Nanobody substitutions against a DUF5615 domain-containing protein

Target, the DUF5615 domain-containing protein from Ginsengibacter hankyongi: MIMQTFTIVIDVGVGRVIEEWLSQQGYNIIAISKVNPEMTDYDIIQMANKEDAIIITMDKDFGELVFKTHLPHKGILLLRLDDAVSEEKLSAIQNILPDYLAQIQNHFSVYQNGKLRIRNYTNE

Starting nanobody, numbered sequentially along the chain: QVQLVESGGGLVQAGGSLRLSCAASGRTSDIKTMGWFRQAPGKERESVAAIGWSDDFTHYADSVKGRFTISRDNSKNTVYLQMNSLKPEDTAVYYCAATDIDFEFDPEDFDYWGQGTQVTVSS

The predicted pose of the binder on its target:
Amino acid sequence: MIMQTFTIVIDVGVGRVIEEWLSQQGYNIIAISKVNPEMTDYDIIQMANKEDAIIITMDKDFGELVFKTHLPHKGILLLRLDDAVSEEKLSAIQNILPDYLAQIQNHFSVYQNGKLRIRNYTNE
Amino acid sequence: QVQLVESGGGLVQAGGSLRLSCAASGRTSDIKTMGWFRQAPGKERESVAAIGWSDDFTHYADSVKGRFTISRDNSKNTVYLQMNSLKPEDTAVYYCAATDIDFEFDPEDFDYWGQGTQVTVSS
Repeated sequence: MIMQTFTIVIDVGVGRVIEEWLSQQGYNIIAISKVNPEMTDYDIIQMANKEDAIIITMDKDFGELVFKTHLPHKGILLLRLDDAVSEEKLSAIQNILPDYLAQIQNHFSVYQNGKLRIRNYTNE
Repeated sequence: QVQLVESGGGLVQAGGSLRLSCAASGRTSDIKTMGWFRQAPGKERESVAAIGWSDDFTHYADSVKGRFTISRDNSKNTVYLQMNSLKPEDTAVYYCAATDIDFEFDPEDFDYWGQGTQVTVSS
């Protein structure tokens, strides 16, 4: 039952459990750990733009880059989950994506301290 | 549990400069973003600048970009706003604020606020 295929780029450090779960949900997964774990954040954003994909990451450097350079992107979900184990990371993704995927597209979003913030700052 | 104290406000002529300071105390380990906000008489509070407490995030309102610089000194738990090329329209009460969320800029997302310091720019 695959009604719709969204492509998701998954940065290094997000984790294999999450990659596998997303694949089971029918998302098309591009795992940076398998493509090239040495890709820069800039290159990851450019690849995600080409694939019309959101990026899931735990790396604050994406936020610093985006806000400093106003680099266009197709959506970034930053998970700020200090010292989280794989189950906690997966739970966060499971609580966010089914309900908020459309709203995350083309926005910079942060999940931190139990709150999802979808930035109204335009990404054009 | 976070106390914020602004200082450095005052009266300055147009074209002049002023440096605001904001000292944070209490449970400062929870702070992720600090910001400067301002409110002029008869206007709504607006964002001026924001800075990440432990990263390289900075963001500025368009009206101050290129004239104002936000910075921090973590050894003093202090955030600064260097205001250059001041204009009469910069006249306002300036507030320091803090939040436990990364990359915030909107005043509604800040939890802790200082009492404010007056900046008056004369023509």

All structures and binding effects were predicted from computer models, not measured.

1. F105Y, in the binder's CDR3, was predicted to be harmless, ranking about level with the starting design. F105 had no steady target contact, whereas the tyrosine rested against target R119. Elsewhere, binder H59 lost its packing with target Y121, so gain and loss may have cancelled. The starting design remained the parent sequence.

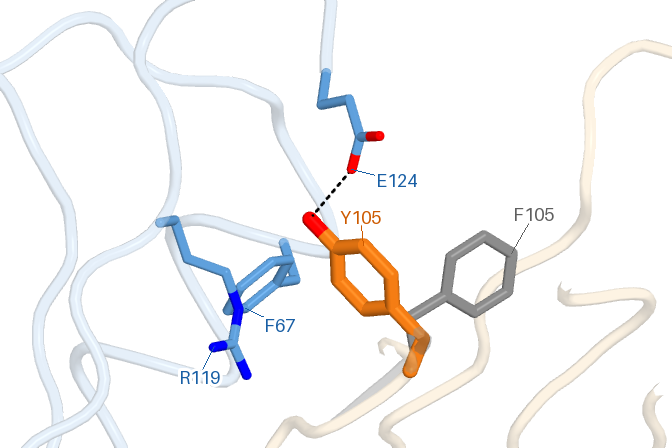
F105Y, with the old side chain in gray, the new one in orange, and target F67, R119 and E124 in blue. Here and below, any dashes link polar atoms that lie close in one sampled model; the description keeps to bonds found in a majority of the models.

2. F57I+F105Y was predicted to be harmful and was set aside. In the parent sequence, F57 of CDR2 lay against F67 on a target helix; the candidate could not be placed reliably. Since F105Y alone was harmless, F57I was the likelier cause, perhaps because a branched aliphatic side chain replaced an aromatic pairing poorly.

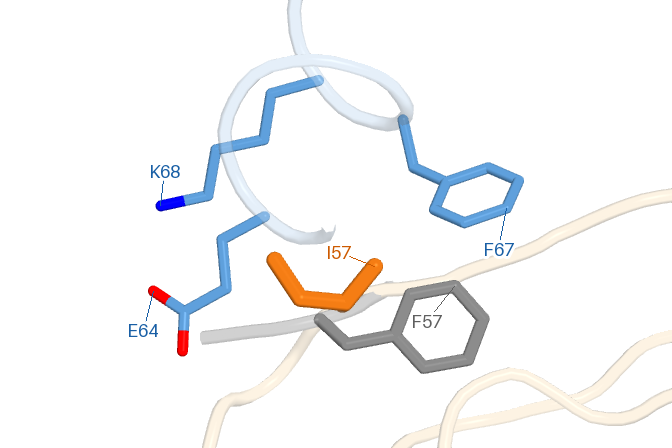
F57I beside target E64, F67 and K68.

3. For S54A+F105Q, the predicted effect was harmful, and the parent sequence stood. Binder S54 in CDR2 had only grazed target K60, and binder F105 had no steady partner. The candidate gave no dependable binding geometry, and those sparse earlier contacts did not explain the decline.

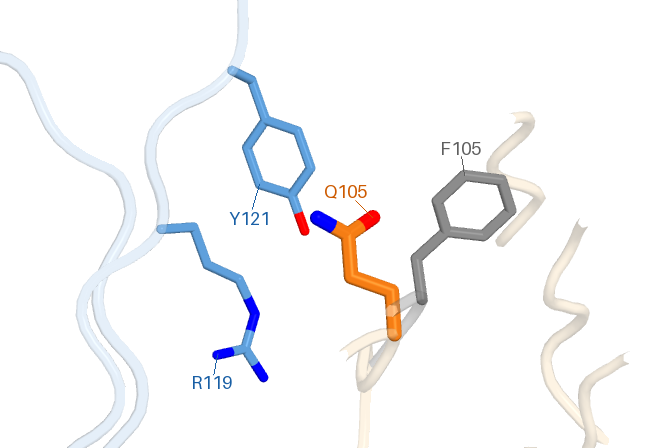
F105Q with target R119 and Y121.

4. I101M+F105Y was predicted to be helpful and became the parent sequence. In CDR3, I101 had contacted target Q112 and N113, while methionine reached target strand residue R117. Binder Y105 now met target F67. Binder H59 lost target Y121, and binder K32 came near the similarly charged target R80. Because F105Y alone made little difference, the gain pointed to I101M, at least alongside tyrosine; a flexible, unbranched chain may have fitted the strand surface better.

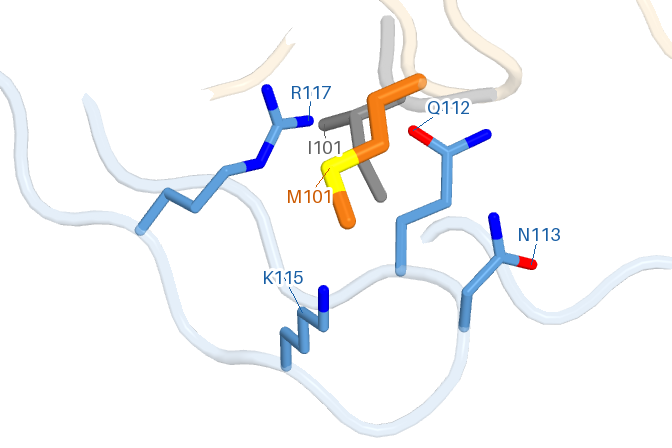
I101M among target Q112, N113, K115 and R117.

5. E104M, also in CDR3, was predicted to be very helpful and was carried forward. The glutamate had formed salt bridges with target R117 and R119. Methionine instead packed against both arginines and target V110. Binder M101 also reached V110, binder D100 gained packing with target N113 and a salt bridge to target K115, and binder K32 no longer sat near target R80. Arginine has a hydrocarbon stem beneath its charged tip, and covering those stems and the valine was plausibly worth more than the original charge pairs.

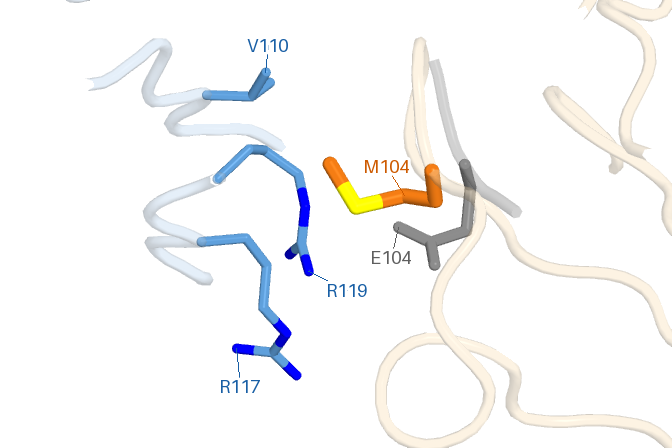
E104M with target V110, R117 and R119.

6. The CDR2 pair S54G+F57M was predicted to be very harmful and was dropped. Glycine lost the serine's faint contact with target K60, and methionine left target F67 for target E64 and K68. Packing also disappeared between binder D55 and target K60, and between binder M104 and target R119. Loss of the aromatic pairing was consistent with candidate 2, although added loop flexibility from glycine could have contributed.

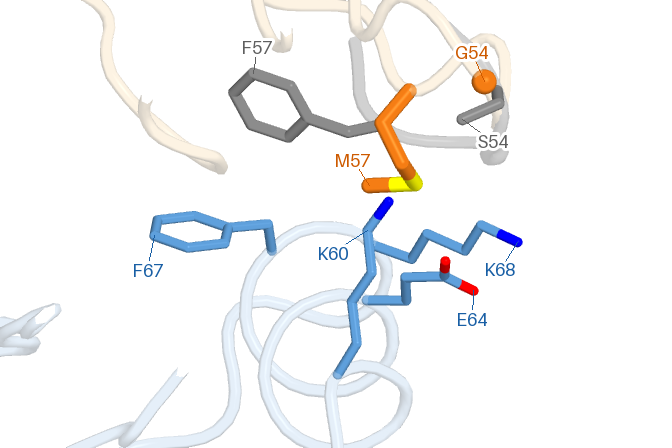
S54G+F57M near target K60, E64, F67 and K68.

7. H59Y+D106E came out as harmless in the prediction, with no clear gain, so the parent sequence was kept. H59 in CDR2 had by now settled against target E124, while tyrosine found no steady partner. In CDR3, E106 preserved the aspartate's salt bridge to target R119 but not its packing, and binder M104 also lost that arginine. These packing contacts appeared dispensable.

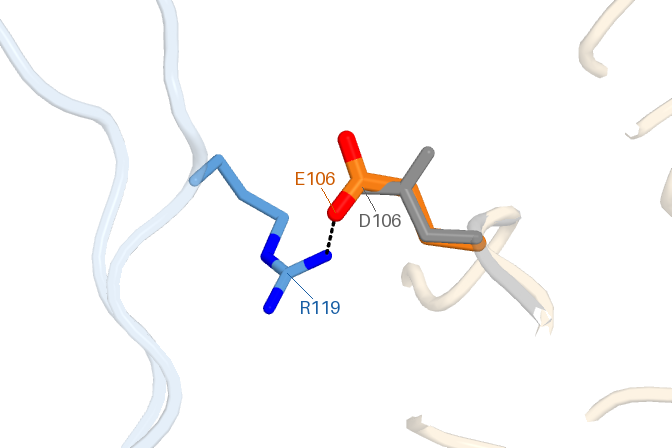
D106E next to target R119.

8. D100N+M101I, both in CDR3, was predicted to be harmful and was not retained. Asparagine kept the backbone hydrogen bond and packing with target N113 but lost a further hydrogen bond there, and the salt bridge to target K115 became a hydrogen bond. Isoleucine still touched target V110, K115 and R117, but not Q112. Candidate 4 had suggested a preference for methionine, though the lost charge may also have mattered.

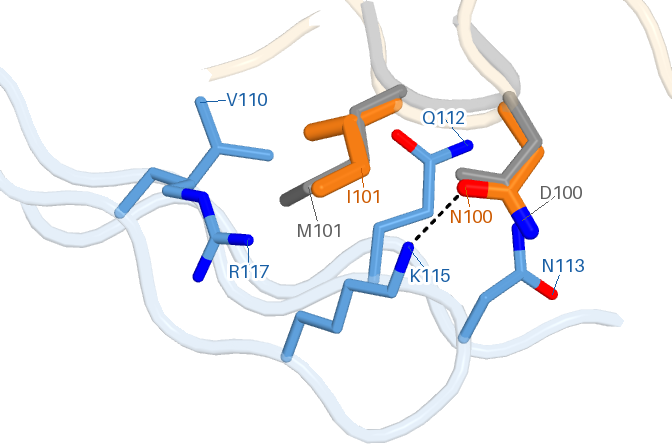
D100N+M101I with target V110, Q112, N113, K115 and R117.

9. A very harmful effect was predicted for S54H+F103S, which was discarded. F103 in CDR3 had nestled between target helix residues K60, G63, E64 and F67 and target strand residues L78 and F108. No trustworthy arrangement emerged for the candidate. Small, polar serine probably could not fill that pocket, although the bulkier histidine at binder position 54 was not tested separately.

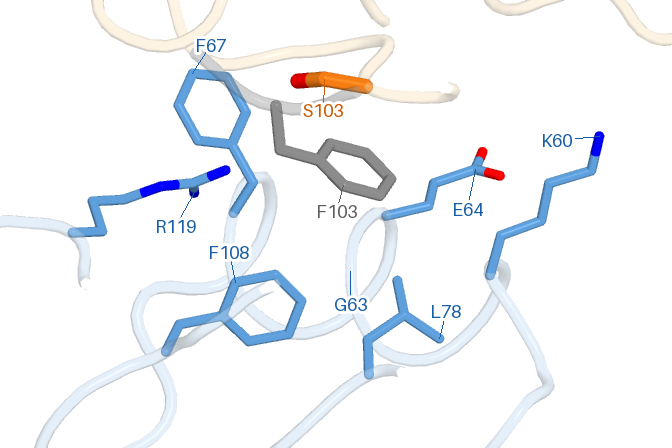
F103S amid target K60, G63, E64, F67, L78, F108 and R119.

10. M101V+F103I was predicted to be very harmful, leaving the parent sequence in place. Binder M101 had spanned target V110, Q112, K115 and R117, while binder F103 occupied the pocket. The candidate's placement was uncertain. Both replacements were hydrophobic but shorter and branched near the backbone, suggesting that hydrophobicity without the reach or shape was insufficient at one or both sites.

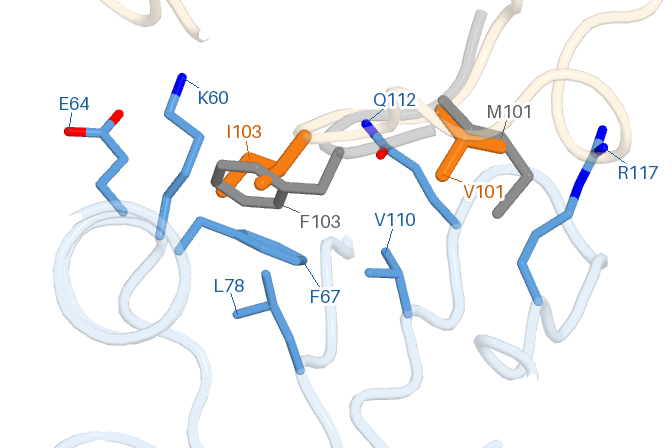
M101V+F103I with target K60, E64, F67, L78, V110, Q112 and R117.

11. F57I+F103L was harmful by prediction and was not adopted. Binder I57 contacted target K60 and E64 instead of F67. Binder L103 made a backbone hydrogen bond to target R119 but kept only target F108 from the phenylalanine's pocket, and binder M104 lost its packing with R119. Neither replacement touched target F67, which suggested that aromatic rings suited this patch better, though the two effects could not be separated.

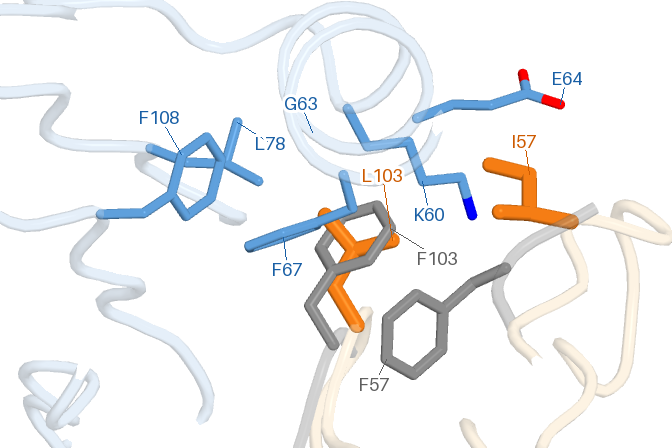
F57I+F103L beside target K60, G63, E64, F67, L78 and F108.

12. F57L+M101W was predicted to be very harmful, and neither substitution was kept. Leucine retained target F67 and added target K68, while tryptophan touched the same target residues as methionine. Binder D100 switched its backbone hydrogen bond from target N113 to Q112, binder K32 approached the like charge of target R80, and binder D55 lost packing with target K60. The bulky indole may have displaced the loop, but the largely preserved contacts did not readily explain so large a decline.

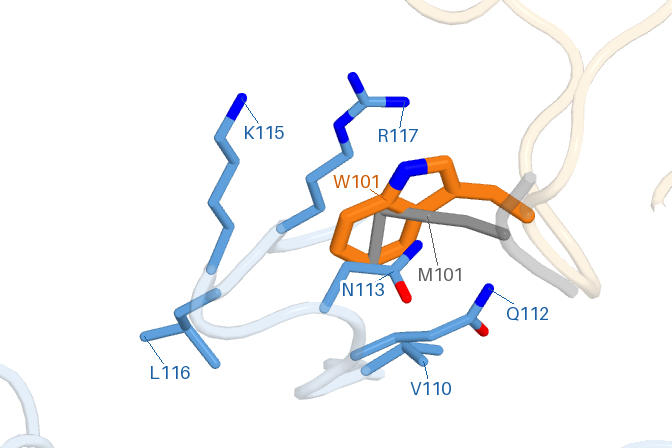
M101W with target V110, Q112, N113, K115, L116 and R117.

13. For D100E+D102Y in CDR3, the prediction was very harmful, and the parent sequence was unchanged. Binder D102 had formed salt bridges with target K60 and R80 and hydrogen bonds with target Q112, while binder D100 engaged target N113 and K115. The candidate had no reliable bound model. Tyrosine removed a charge and added bulk, and glutamate lengthened the other acid; either could have disrupted this polar network.

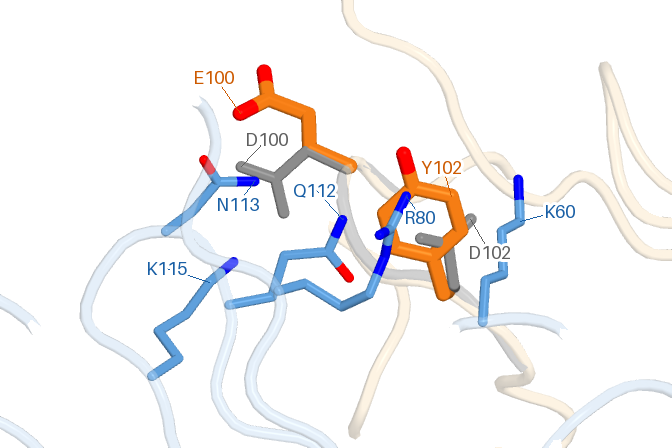
D100E+D102Y laid onto the parent sequence's pose, with target K60, R80, Q112, N113 and K115.

14. D55G+D106I was predicted to be helpful, and both substitutions entered the parent sequence. D55 in CDR2 had paired with target K60 but also sat near the negatively charged target E64. Glycine only brushed those residues, while binder S54 gained hydrogen bonds to K60 and binder D56 gained a backbone hydrogen bond to E64. Binder I106 kept packing against target R119 without the former salt bridge. Glycine may have eased repulsion and let CDR2 settle against the helix, but neither substitution was tested alone.

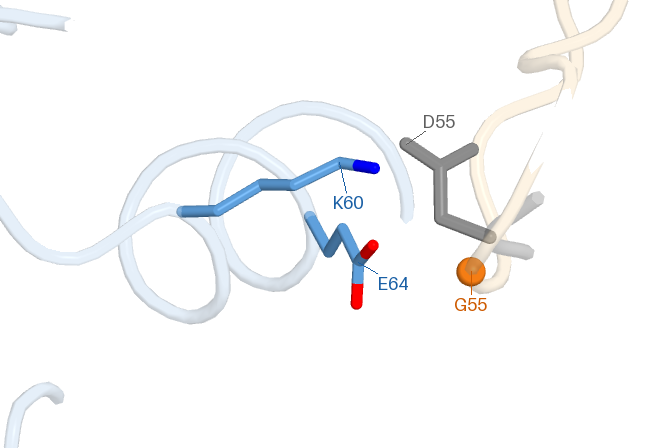
D55G near target K60 and E64.

15. F57N+D111L was predicted to be very harmful and was set aside. Binder F57 had rested on target F67, and D111 in CDR3 had formed a salt bridge with target K115. The candidate could not be positioned with confidence. Losing the aromatic contact, the charge pair or both plausibly accounted for the result.

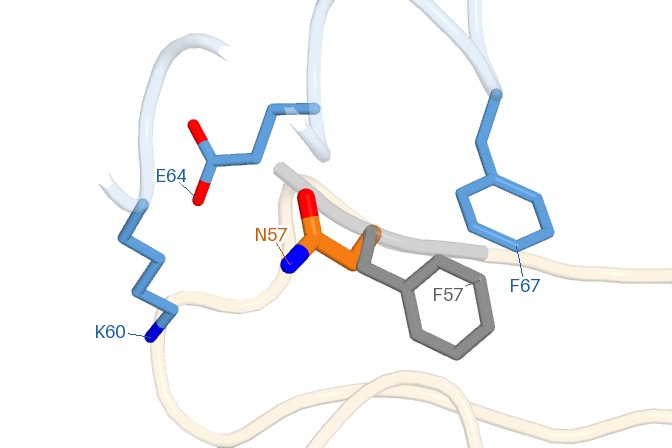
F57N laid onto the parent sequence's pose, with target K60, E64 and F67.

The best design overall was candidate 14, carrying D55G+I101M+E104M+F105Y+D106I: QVQLVESGGGLVQAGGSLRLSCAASGRTSDIKTMGWFRQAPGKERESVAAIGWSGDFTHYADSVKGRFTISRDNSKNTVYLQMNSLKPEDTAVYYCAATDMDFMYIPEDFDYWGQGTQVTVSS

Its interface was modelled with confidence, and its predicted binding was far better than that of the starting nanobody.

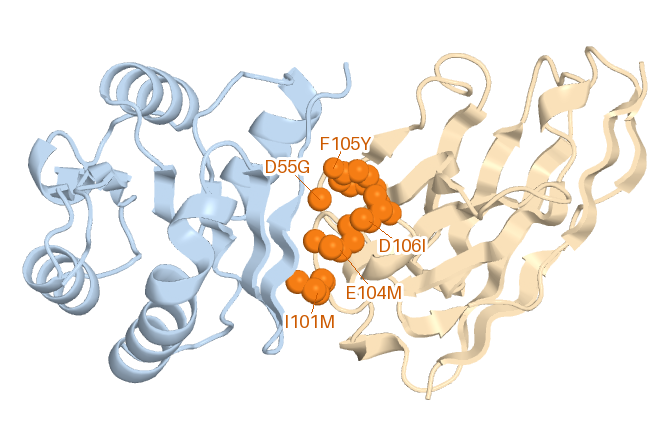
The whole final complex, with the target in pale blue, the binder in pale orange, and side chains that differ from the start as orange spheres.

The predictions favored an interface carried mainly by CDR3, with phenylalanine at binder position 103 filling the pocket between the target's helix and strands. Binder F57 and Y105 added aromatic contacts with target F67. Flexible methionines at binder positions 101 and 104 suited the surface around target V110 and R117, despite its positive charge. Around this core, the favored design kept short acidic side chains: binder D102 for target K60 and R80, binder D100 and D111 for target K115, and binder D109 for target R117 and R119. Glycine at binder position 55 and isoleucine at 106 were favored as a pair.

The predictions disfavored every candidate that replaced binder F57 or F103, exchanged binder M101 for a branched or bulky residue, or altered binder D100, D102 or D111. Those substitutions came in pairs, so their individual costs remained uncertain. Overall, the models preferred aromatic rings at the target helix, flexible hydrophobic chains across its strands, and aspartates at the surrounding basic residues.